The target is a GCN5 family acetyltransferase from Paenibacillus, possibly a single domain of it: MTNLIVHEVADLNAADLTEILRESTEEGHRHINRLLREYITGTNRFDQESEALFACRMDHRLIGICGLNRDPYAEANIGRVRRLYVLKEFRGHGVGRRLVEAVIHMASSHYSKLVLKTDNPQASEFYKRLGFREISNNGLVTHELQF

The starting binder is a nanobody, numbered sequentially rather than by an antibody scheme: QVQLQESGGGLVQAGGSLTLSCAVSGLISSIKATGWFRQAPGKEREFVAAIREFTGVAYYTDSVKGRFTISRDNAKNTVFLQMNSLKPEDTAVYYCAAAETGSRRRLANPEAYDYWGQGTQVTVSS

Backbone model:
């Protein structure tokens, strides 16, 4: 292992996602399959001016992913954290933090607020440690970060 | 107010290379993306490449992937388009464009861009 690099992906290769897709599916998650399907069909390539898809790599191995979309449920000026996944082997090593920090950093220049939805209590605590506040009673948003 | 000045166009034989430059001046701190578009006679203006200012990451249209490279010299506020392995179908007027505001438009959409240069002619002969 030489180093971990977080970077924007302009052209996602489906082969790079094989390990993440397999593992996330085994854990019962659907959002990575949805990411790939939407990317391939062109319905969400994270390519609007204010969007980006970030990957974390160890050498050539893609070990984590997270994106920033404009919030499709809001009128304007709100970003949404999308498609966070980190290979189980690399959890607890700061990969998720670095990915979401990249999303936050970009979002702070483009949006007034960054939102997300998660029903997972561990994910909720993770996001709160990064500065998100839990909010109640919204079927589309569970956490927000005001800029 | 942002001003864009292209340079570097010319005549080149098929298989050759050319580097275009776009000097960006004015209120450049507001620029979120810079791109290159091209327009051949009788055709619509088409996307070639763009660089997202925040990340420095480049986007390309499929027909130029592997042949063209967009890059930025931060010290000189200049964006470059290196064009290698040129083909006659690359013949066009090339325009530099800059996006100032967070649009809901894709980087490949010319409507995402607020400022445009005057264009520079690239002619690739067989």
């Amino acid at each position: 292992m030489t180093n971990l690099i977080v970077h924007e992906v302009a052209d996602l290769n489906a082969a790079d996602l094989t390990e993440i897709l397999r593992e996330s599916t085994e854990e019962g998650h659907r959002h990575i399959n949805r990411l790939l399907r939407e990317y391939i069909t062109g319905t969400n390539r994270f390519d609007q001016e204010s969007e980006a898809l970030f990957a974390c790599r160890m050498d050539h191995r893609l070990i984590g992913i997270c994106g920033l979309n404009r919030d499709p449920y809001a009128e304007a000026n709100i970003g949404r954290v999308r498609r966070l996944y980190v290979l189980k082997e690399f959890r607890g090593h700061g990969v998720g933090r670095r990915l979401v920090e990249a999303v936050i950093h970009m979002a702070s220049s483009h949006y007034s607020k960054l939102v997300l939805k998660t029903d997972n209590p561990q994910a909720s605590e993770f996001y709160k440690r990064l500065g998100f506040r839990e909010i109640s009673n919204n079927g589309l948003v569970t956490h927000e970060l005001q800029f | 107010q942002v001003q864009l000045q292209e340079s570097g166009g010319g005549l080149v034989q098929a298989g050759g290379s050319l580097t275009l430059s776009c000097a960006v001046s004015g209120l450049i701190s507001s620029i979120k993306a810079t791109g290159w578009f091209r327009q051949a006679p009788g055709k619509e203006r088409e996307f070639v490449a763009a660089i997202r200012e925040f990340t420095g990451v480049a986007y390309y249209t499929d027909s130029v992937k592997g042949r063209f490279t967009i890059s930025r010299d931060n010290a000189k506020n200049t964006v470059f388009l290196q064009m290698n392995s040129l083909k006659p179908e690359d013949t066009a007027v090339y325009y530099c464009a800059a996006a100032e505001t967070g649009s809901r438009r894709r980087l490949a959409n010319p409507e995402a861009y607020d400022y445009w240069g005057q264009g520079t002619q690239v002619t690739v002969s067989s």

The target's site centers on an acidic loop from Asp47 to Glu51, flanked by Glu8 on a strand, nearby Ala10, and a helix carrying His105, Met106, Ser109 and His110. The nanobody meets it mainly through CDR2 and CDR3. Every structure and change in binding here is a prediction, not a measurement. Swapped residues always belong to the nanobody, and their contact partners to the target.

## Mutant 1

Isoleucine goes in place of Phe54, which lies against the target helix, and leucine in place of Val57, which touches Glu8 and Ala10. The pair is predicted to impair binding severely. No reliable pose emerges, so neither swap can be singled out.

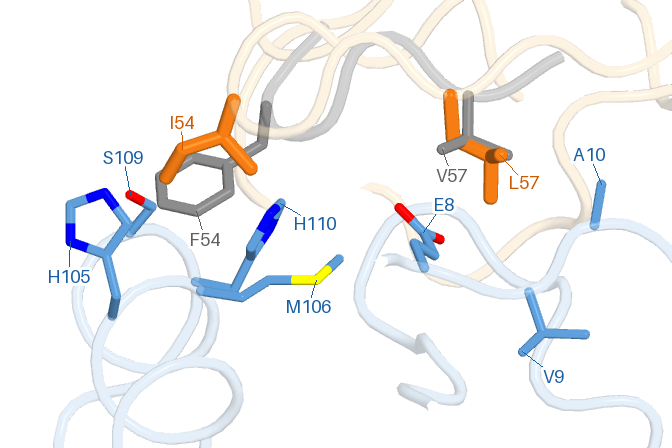
Isoleucine 54 and leucine 57 near target Glu8, Ala10 and His105, with old side chains gray, new ones orange and target residues blue. Here and below, any dashes link polar atoms that lie close in one sampled model; the text follows the consensus of the predictions, so the two can differ.

## Mutant 2

This mutant has glycine in place of the helix-facing Phe54 and leucine in place of Gly102, which grazes Glu49. Binding is predicted to diminish sharply, with no dependable structure. Stripping the side chain from 54 may leave the helix uncovered.

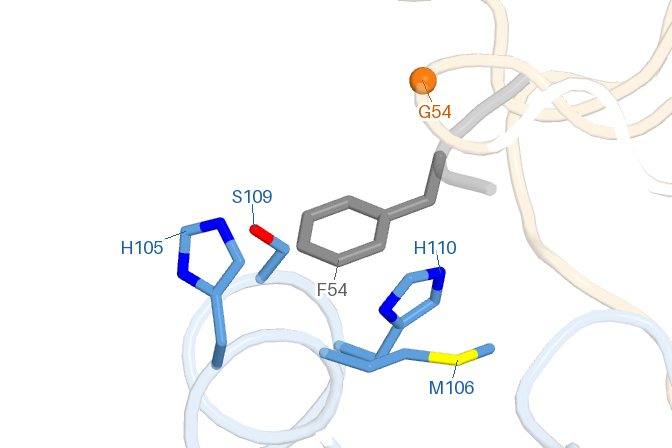
Glycine 54 with target His105, Met106, Ser109 and His110, overlaid on the earlier pose.

## Mutant 3

Glutamine comes in place of Arg52, which salt-bridges Glu8 and hydrogen-bonds the acidic loop's backbone. Serine in place of Thr55 and phenylalanine in place of Tyr59 alter two hydrogen-bond partners of Glu8, and lysine goes in place of Arg104, beside target Arg70 and Ala76. The set is predicted to impair binding greatly. Its placement is uncertain, but disturbing three partners of one carboxylate is plausibly costly.

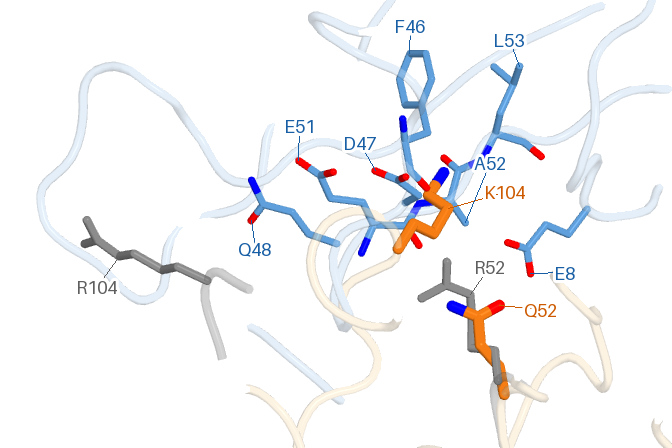
Glutamine 52 and lysine 104 with target Glu8, Asp47 and Glu51, overlaid on the earlier pose.

## Mutant 4

Alanine goes in place of Val57 and tryptophan in place of Tyr59. Both old residues touch Glu8 and Ala10, and the tyrosine also reaches Asp47. The swaps are predicted to improve binding, giving a new working design. Ala57 stays against Glu8, while Trp59 only brushes Ala10. The gain may come from a shifted pose, in which nanobody Lys32 salt-bridges Glu49 and Thr101 hydrogen-bonds it.

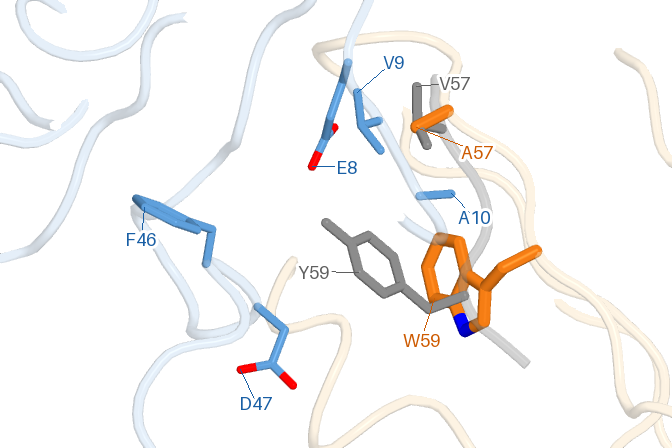
Alanine 57 and tryptophan 59 near target Glu8, Ala10 and Asp47.

## Mutant 5

Here we have histidine in place of Phe54 on the helix, leucine in place of Ala57 on Glu8, tyrosine in place of Trp59 near Ala10, and phenylalanine in place of Ser103 on Gln48. Together they are predicted to diminish binding steeply, and the model finds no clear arrangement. Leucine at 57 recurs from mutant 1, hinting at limited room.

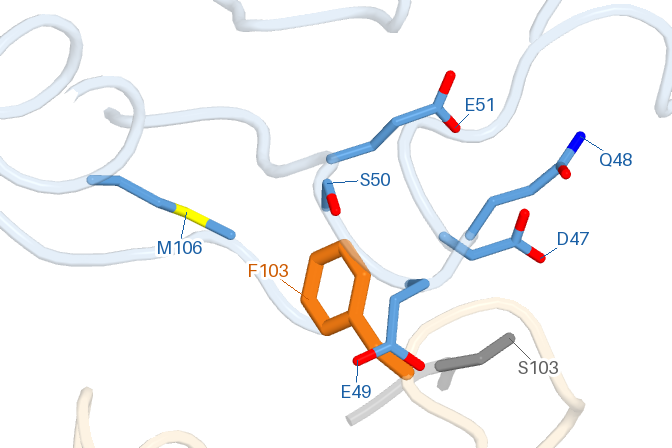
Phenylalanine 103 by target Asp47, Gln48 and Glu49, overlaid on the earlier pose.

## Mutant 6

Tyrosine goes in place of Phe54, against the helix, and alanine in place of Ser103, against Gln48. This is predicted to impair binding. Tyr54 hydrogen-bonds His105 and Ser109 but leaves His110, and Ala103 keeps Gln48 while adding Glu49. Nanobody Arg52 no longer rests against Glu8, which may offset the new hydrogen bonds.

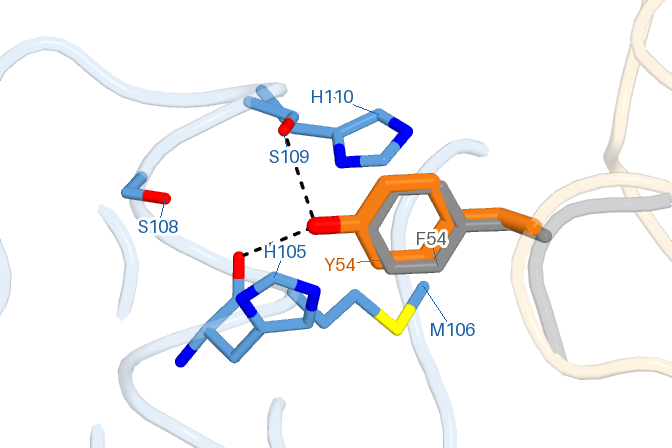
Tyrosine 54 against target His105, Met106 and Ser109.

## Mutant 7

We put serine in place of Gly102, whose backbone hydrogen-bonds Glu49, and glycine in place of Ser103, on Gln48. These swaps are predicted to diminish binding heavily, leaving the pose unresolved. Moving a glycine changes where a backbone can bend, which may reshape CDR3.

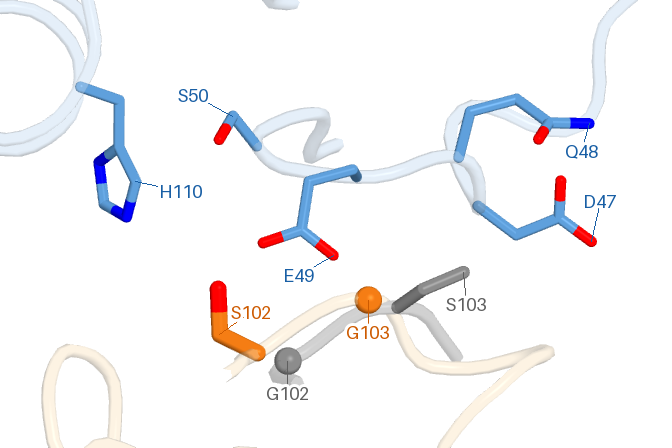
Serine 102 and glycine 103 beside target Gln48 and Glu49.

## Mutant 8

Asparagine goes in place of Ser103, on Gln48, and tyrosine in place of Arg104, which in the working design salt-bridges Glu8 and hydrogen-bonds the backbones of Ala10, Arg45, Phe46 and Asp47. The combination is predicted to impair binding badly. There is no trustworthy structure, but tyrosine lacks arginine's charge and multiple donors.

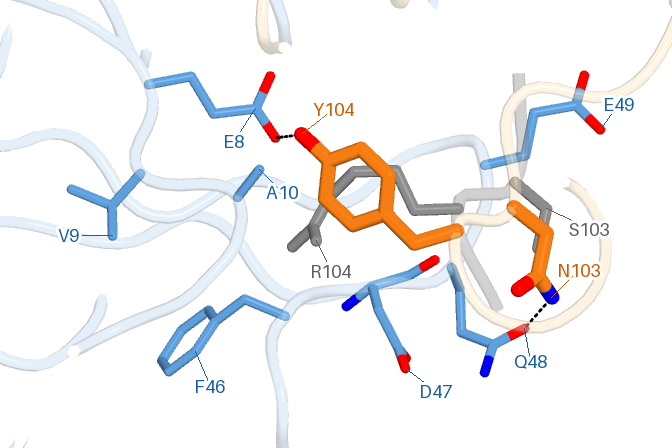
Asparagine 103 and tyrosine 104 near target Glu8, Phe46 and Asp47.

## Mutant 9

CDR3 takes lysine in place of Thr101, which hydrogen-bonds Glu49, and leucine in place of both Ser103, on Gln48, and Arg104, paired with Glu8. It also takes lysine in place of Arg105, which salt-bridges Asp47. Binding is predicted to diminish drastically, and no pose is convincing. Leucine at 104 is a suspect, since its side chain cannot hydrogen-bond.

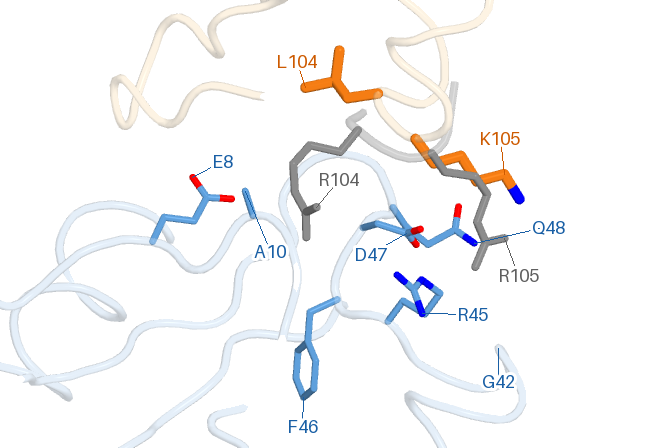
Leucine 104 and lysine 105 near target Glu8, Arg45 and Asp47.

## Mutant 10

Glutamine comes in place of Lys32, which salt-bridges Glu49 from CDR1, and threonine in place of Gly102, whose backbone bonds the same glutamate. The swaps are predicted to impair binding strongly, with no settled pose. Lost charge or a β-branched residue in the CDR3 turn could be responsible.

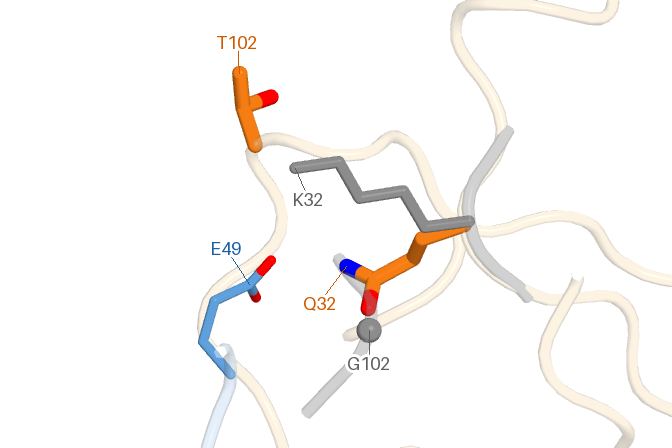
Glutamine 32 and threonine 102 with target Glu49, overlaid on the earlier pose.

## Mutant 11

Two polar partners of Glu49 change, with tyrosine in place of Lys32 and proline in place of Thr101. This is predicted to diminish binding greatly. The complex cannot be modelled reliably, though the swaps remove a charge and a hydroxyl, and proline may constrain the loop.

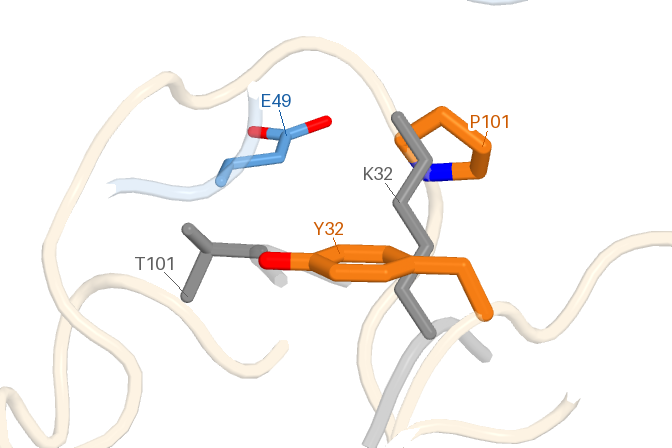
Tyrosine 32 and proline 101 with target Glu49.

## Mutant 12

Glutamine goes in place of Phe54, on the helix, and phenylalanine in place of Leu107, which currently has no steady contact. The pair is predicted to boost binding and becomes the working design. Gln54 hydrogen-bonds His105 and touches Met106, while Phe107 lies along Asp47, Gln48 and Glu49, pairing backbones with Asp47. The pose shifts, and Glu49 loses its salt bridge to nanobody Lys32 and its hydrogen bond to Thr101. Broader cover of the acidic loop may compensate, though the two swaps' contributions cannot be separated.

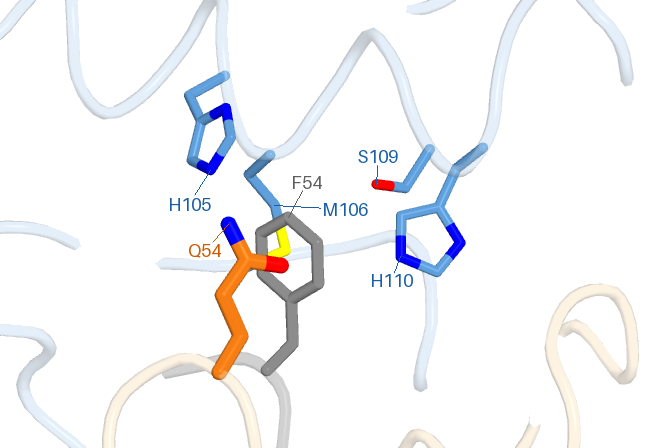
Glutamine 54 beside target His105 and Met106.

## Mutant 13

Phenylalanine goes in place of Trp59, which touches Glu8 and Ala10, and isoleucine in place of Ala99, which has no steady partner. Lysine goes in place of both Thr101, now only skimming Glu49 and the helix, and Arg106, which salt-bridges Asp47 near target Arg45. The four are predicted to improve binding, and all enter the working design.

Phe59 keeps Ala10, Ile99 reaches Glu49, and Lys101 has no lasting contact. Lys106 touches Asp47 without the salt bridge or the close approach to Arg45. Nanobody Ser103 and Arg104 also gain Ser50, so a closer fit of CDR3 and less repulsion may both help.

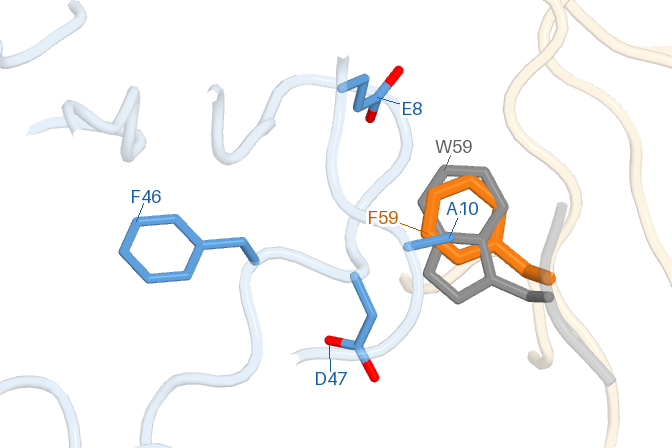
Phenylalanine 59 near target Glu8, Ala10 and Asp47.

## Mutant 14

Methionine comes in place of Lys32 and valine in place of Ile99, both on Glu49. Leucine goes in place of Thr55, which hydrogen-bonds Glu8, and arginine in place of Ser103, backbone-bonded to Glu49 and Ser50. Binding is predicted to diminish severely, and the placement is unclear. Losing the hydroxyl beside Glu8 is one possible cause.

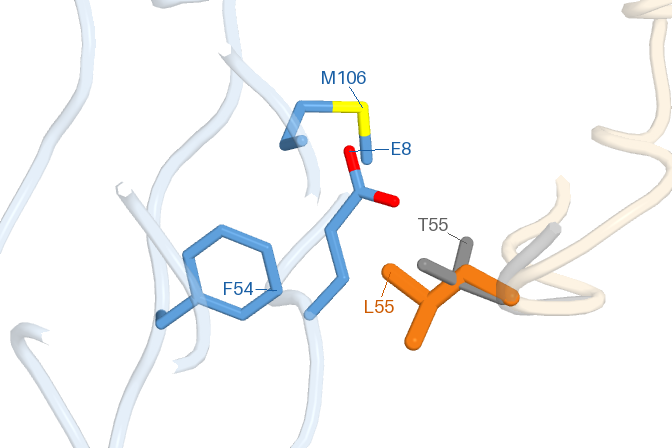
Leucine 55 with target Glu8, Phe54 and Met106, overlaid on the earlier pose.

## Mutant 15

This mutant carries tyrosine in place of Arg52, the salt-bridge partner of Glu8, and serine in place of Gly102, which grazes Glu49. It also has leucine in place of both Lys106, on Asp47, and Phe107, along the acidic loop. The swaps are predicted to impair binding sharply, with no credible pose. Shedding two positive charges probably suits this acidic surface poorly.

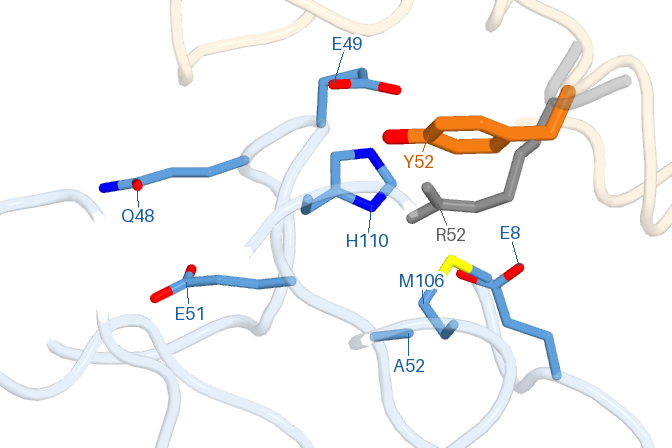
Tyrosine 52 near target Glu8, Glu49 and Glu51, overlaid on the earlier pose.

## Mutant 16

Serine goes in place of Arg52, which links Glu8 to the backbones of Glu49 and Glu51, and valine in place of Phe107, on Gln48 and Glu49. Together they are predicted to diminish binding heavily. No firm pose results, but both side chains are probably too short to retain those contacts.

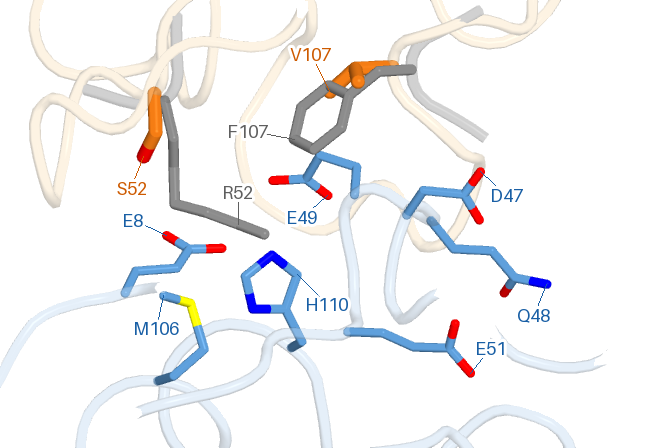
Serine 52 and valine 107 with target Glu8, Gln48 and Glu49, overlaid on the earlier pose.

## Mutant 17

Serine in place of Arg52 and proline in place of Ala57 change two neighbors of Glu8. Glycine in place of Ser103 and histidine in place of Phe107 change two contacts with the acidic loop. The set is predicted to impair binding greatly, again without a reliable structure. The missing arginine is a suspect shared with mutants 3, 15 and 16.

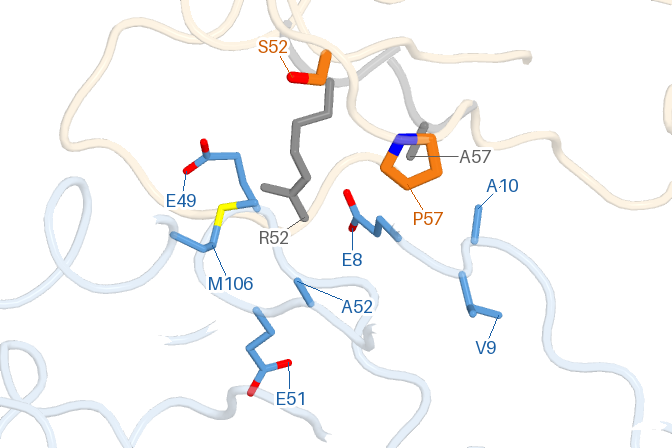
Serine 52 and proline 57 near target Glu8, Ala10 and Glu51, overlaid on the earlier pose.

## Mutant 18

Phenylalanine goes in place of Arg104, which now touches Ser50 and Tyr111 and hydrogen-bonds the backbones of Ala76 and His110. Tyrosine goes in place of Lys106, on Asp47. The pair is predicted to diminish binding steeply. The pose shifts: Phe104 lands on Ala10 and Asp47, Tyr106 has no steady partner, and nanobody Arg52 loses Met106 and the Glu49 backbone. Two rings seem poor substitutes for these charged side chains.

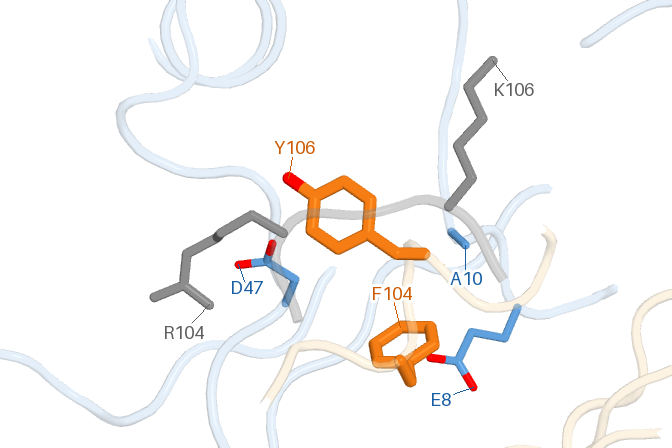
Phenylalanine 104 and tyrosine 106 with target Glu8, Ala10 and Asp47, the old binder overlaid on the new pose.

## What the predictions favor

The best design is mutant 13, which includes swaps carried through mutants 4 and 12 and is predicted to improve binding greatly over the start, with a confidently modelled interface: QVQLQESGGGLVQAGGSLTLSCAVSGLISSIKATGWFRQAPGKEREFVAAIREQTGAAFYTDSVKGRFTISRDNAKNTVFLQMNSLKPEDTAVYYCAAIEKGSRRKFANPEAYDYWGQGTQVTVSS

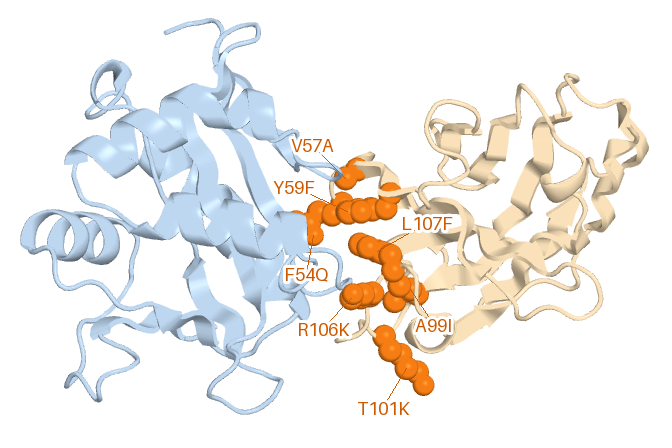
The whole final complex, target pale blue and binder pale orange, with side chains that differ from the start as orange spheres.

The predictions favor positive charge and hydrogen-bond donors around the target's acidic residues and exposed backbone. Nanobody Arg52 ties Glu8 to the acidic loop, Thr55 adds a hydroxyl for Glu8, and Arg104 bonds to backbone in each successive working design. Lys32 and Lys106 sit by Glu49 and Asp47.

Around that core, the favored nanobody residues are phenylalanine at 107 and isoleucine at 99 against the acidic loop, alanine at 57 against Glu8, and an aromatic ring at 59 against Ala10. At 54, a polar glutamine can serve the target helix without a ring.

The predictions disfavor replacing Arg52, Arg104 or Lys32, putting leucine or proline at 57, and altering the Gly102–Ser103 turn. Every mutant changed several positions, so these preferences are inferences from combinations.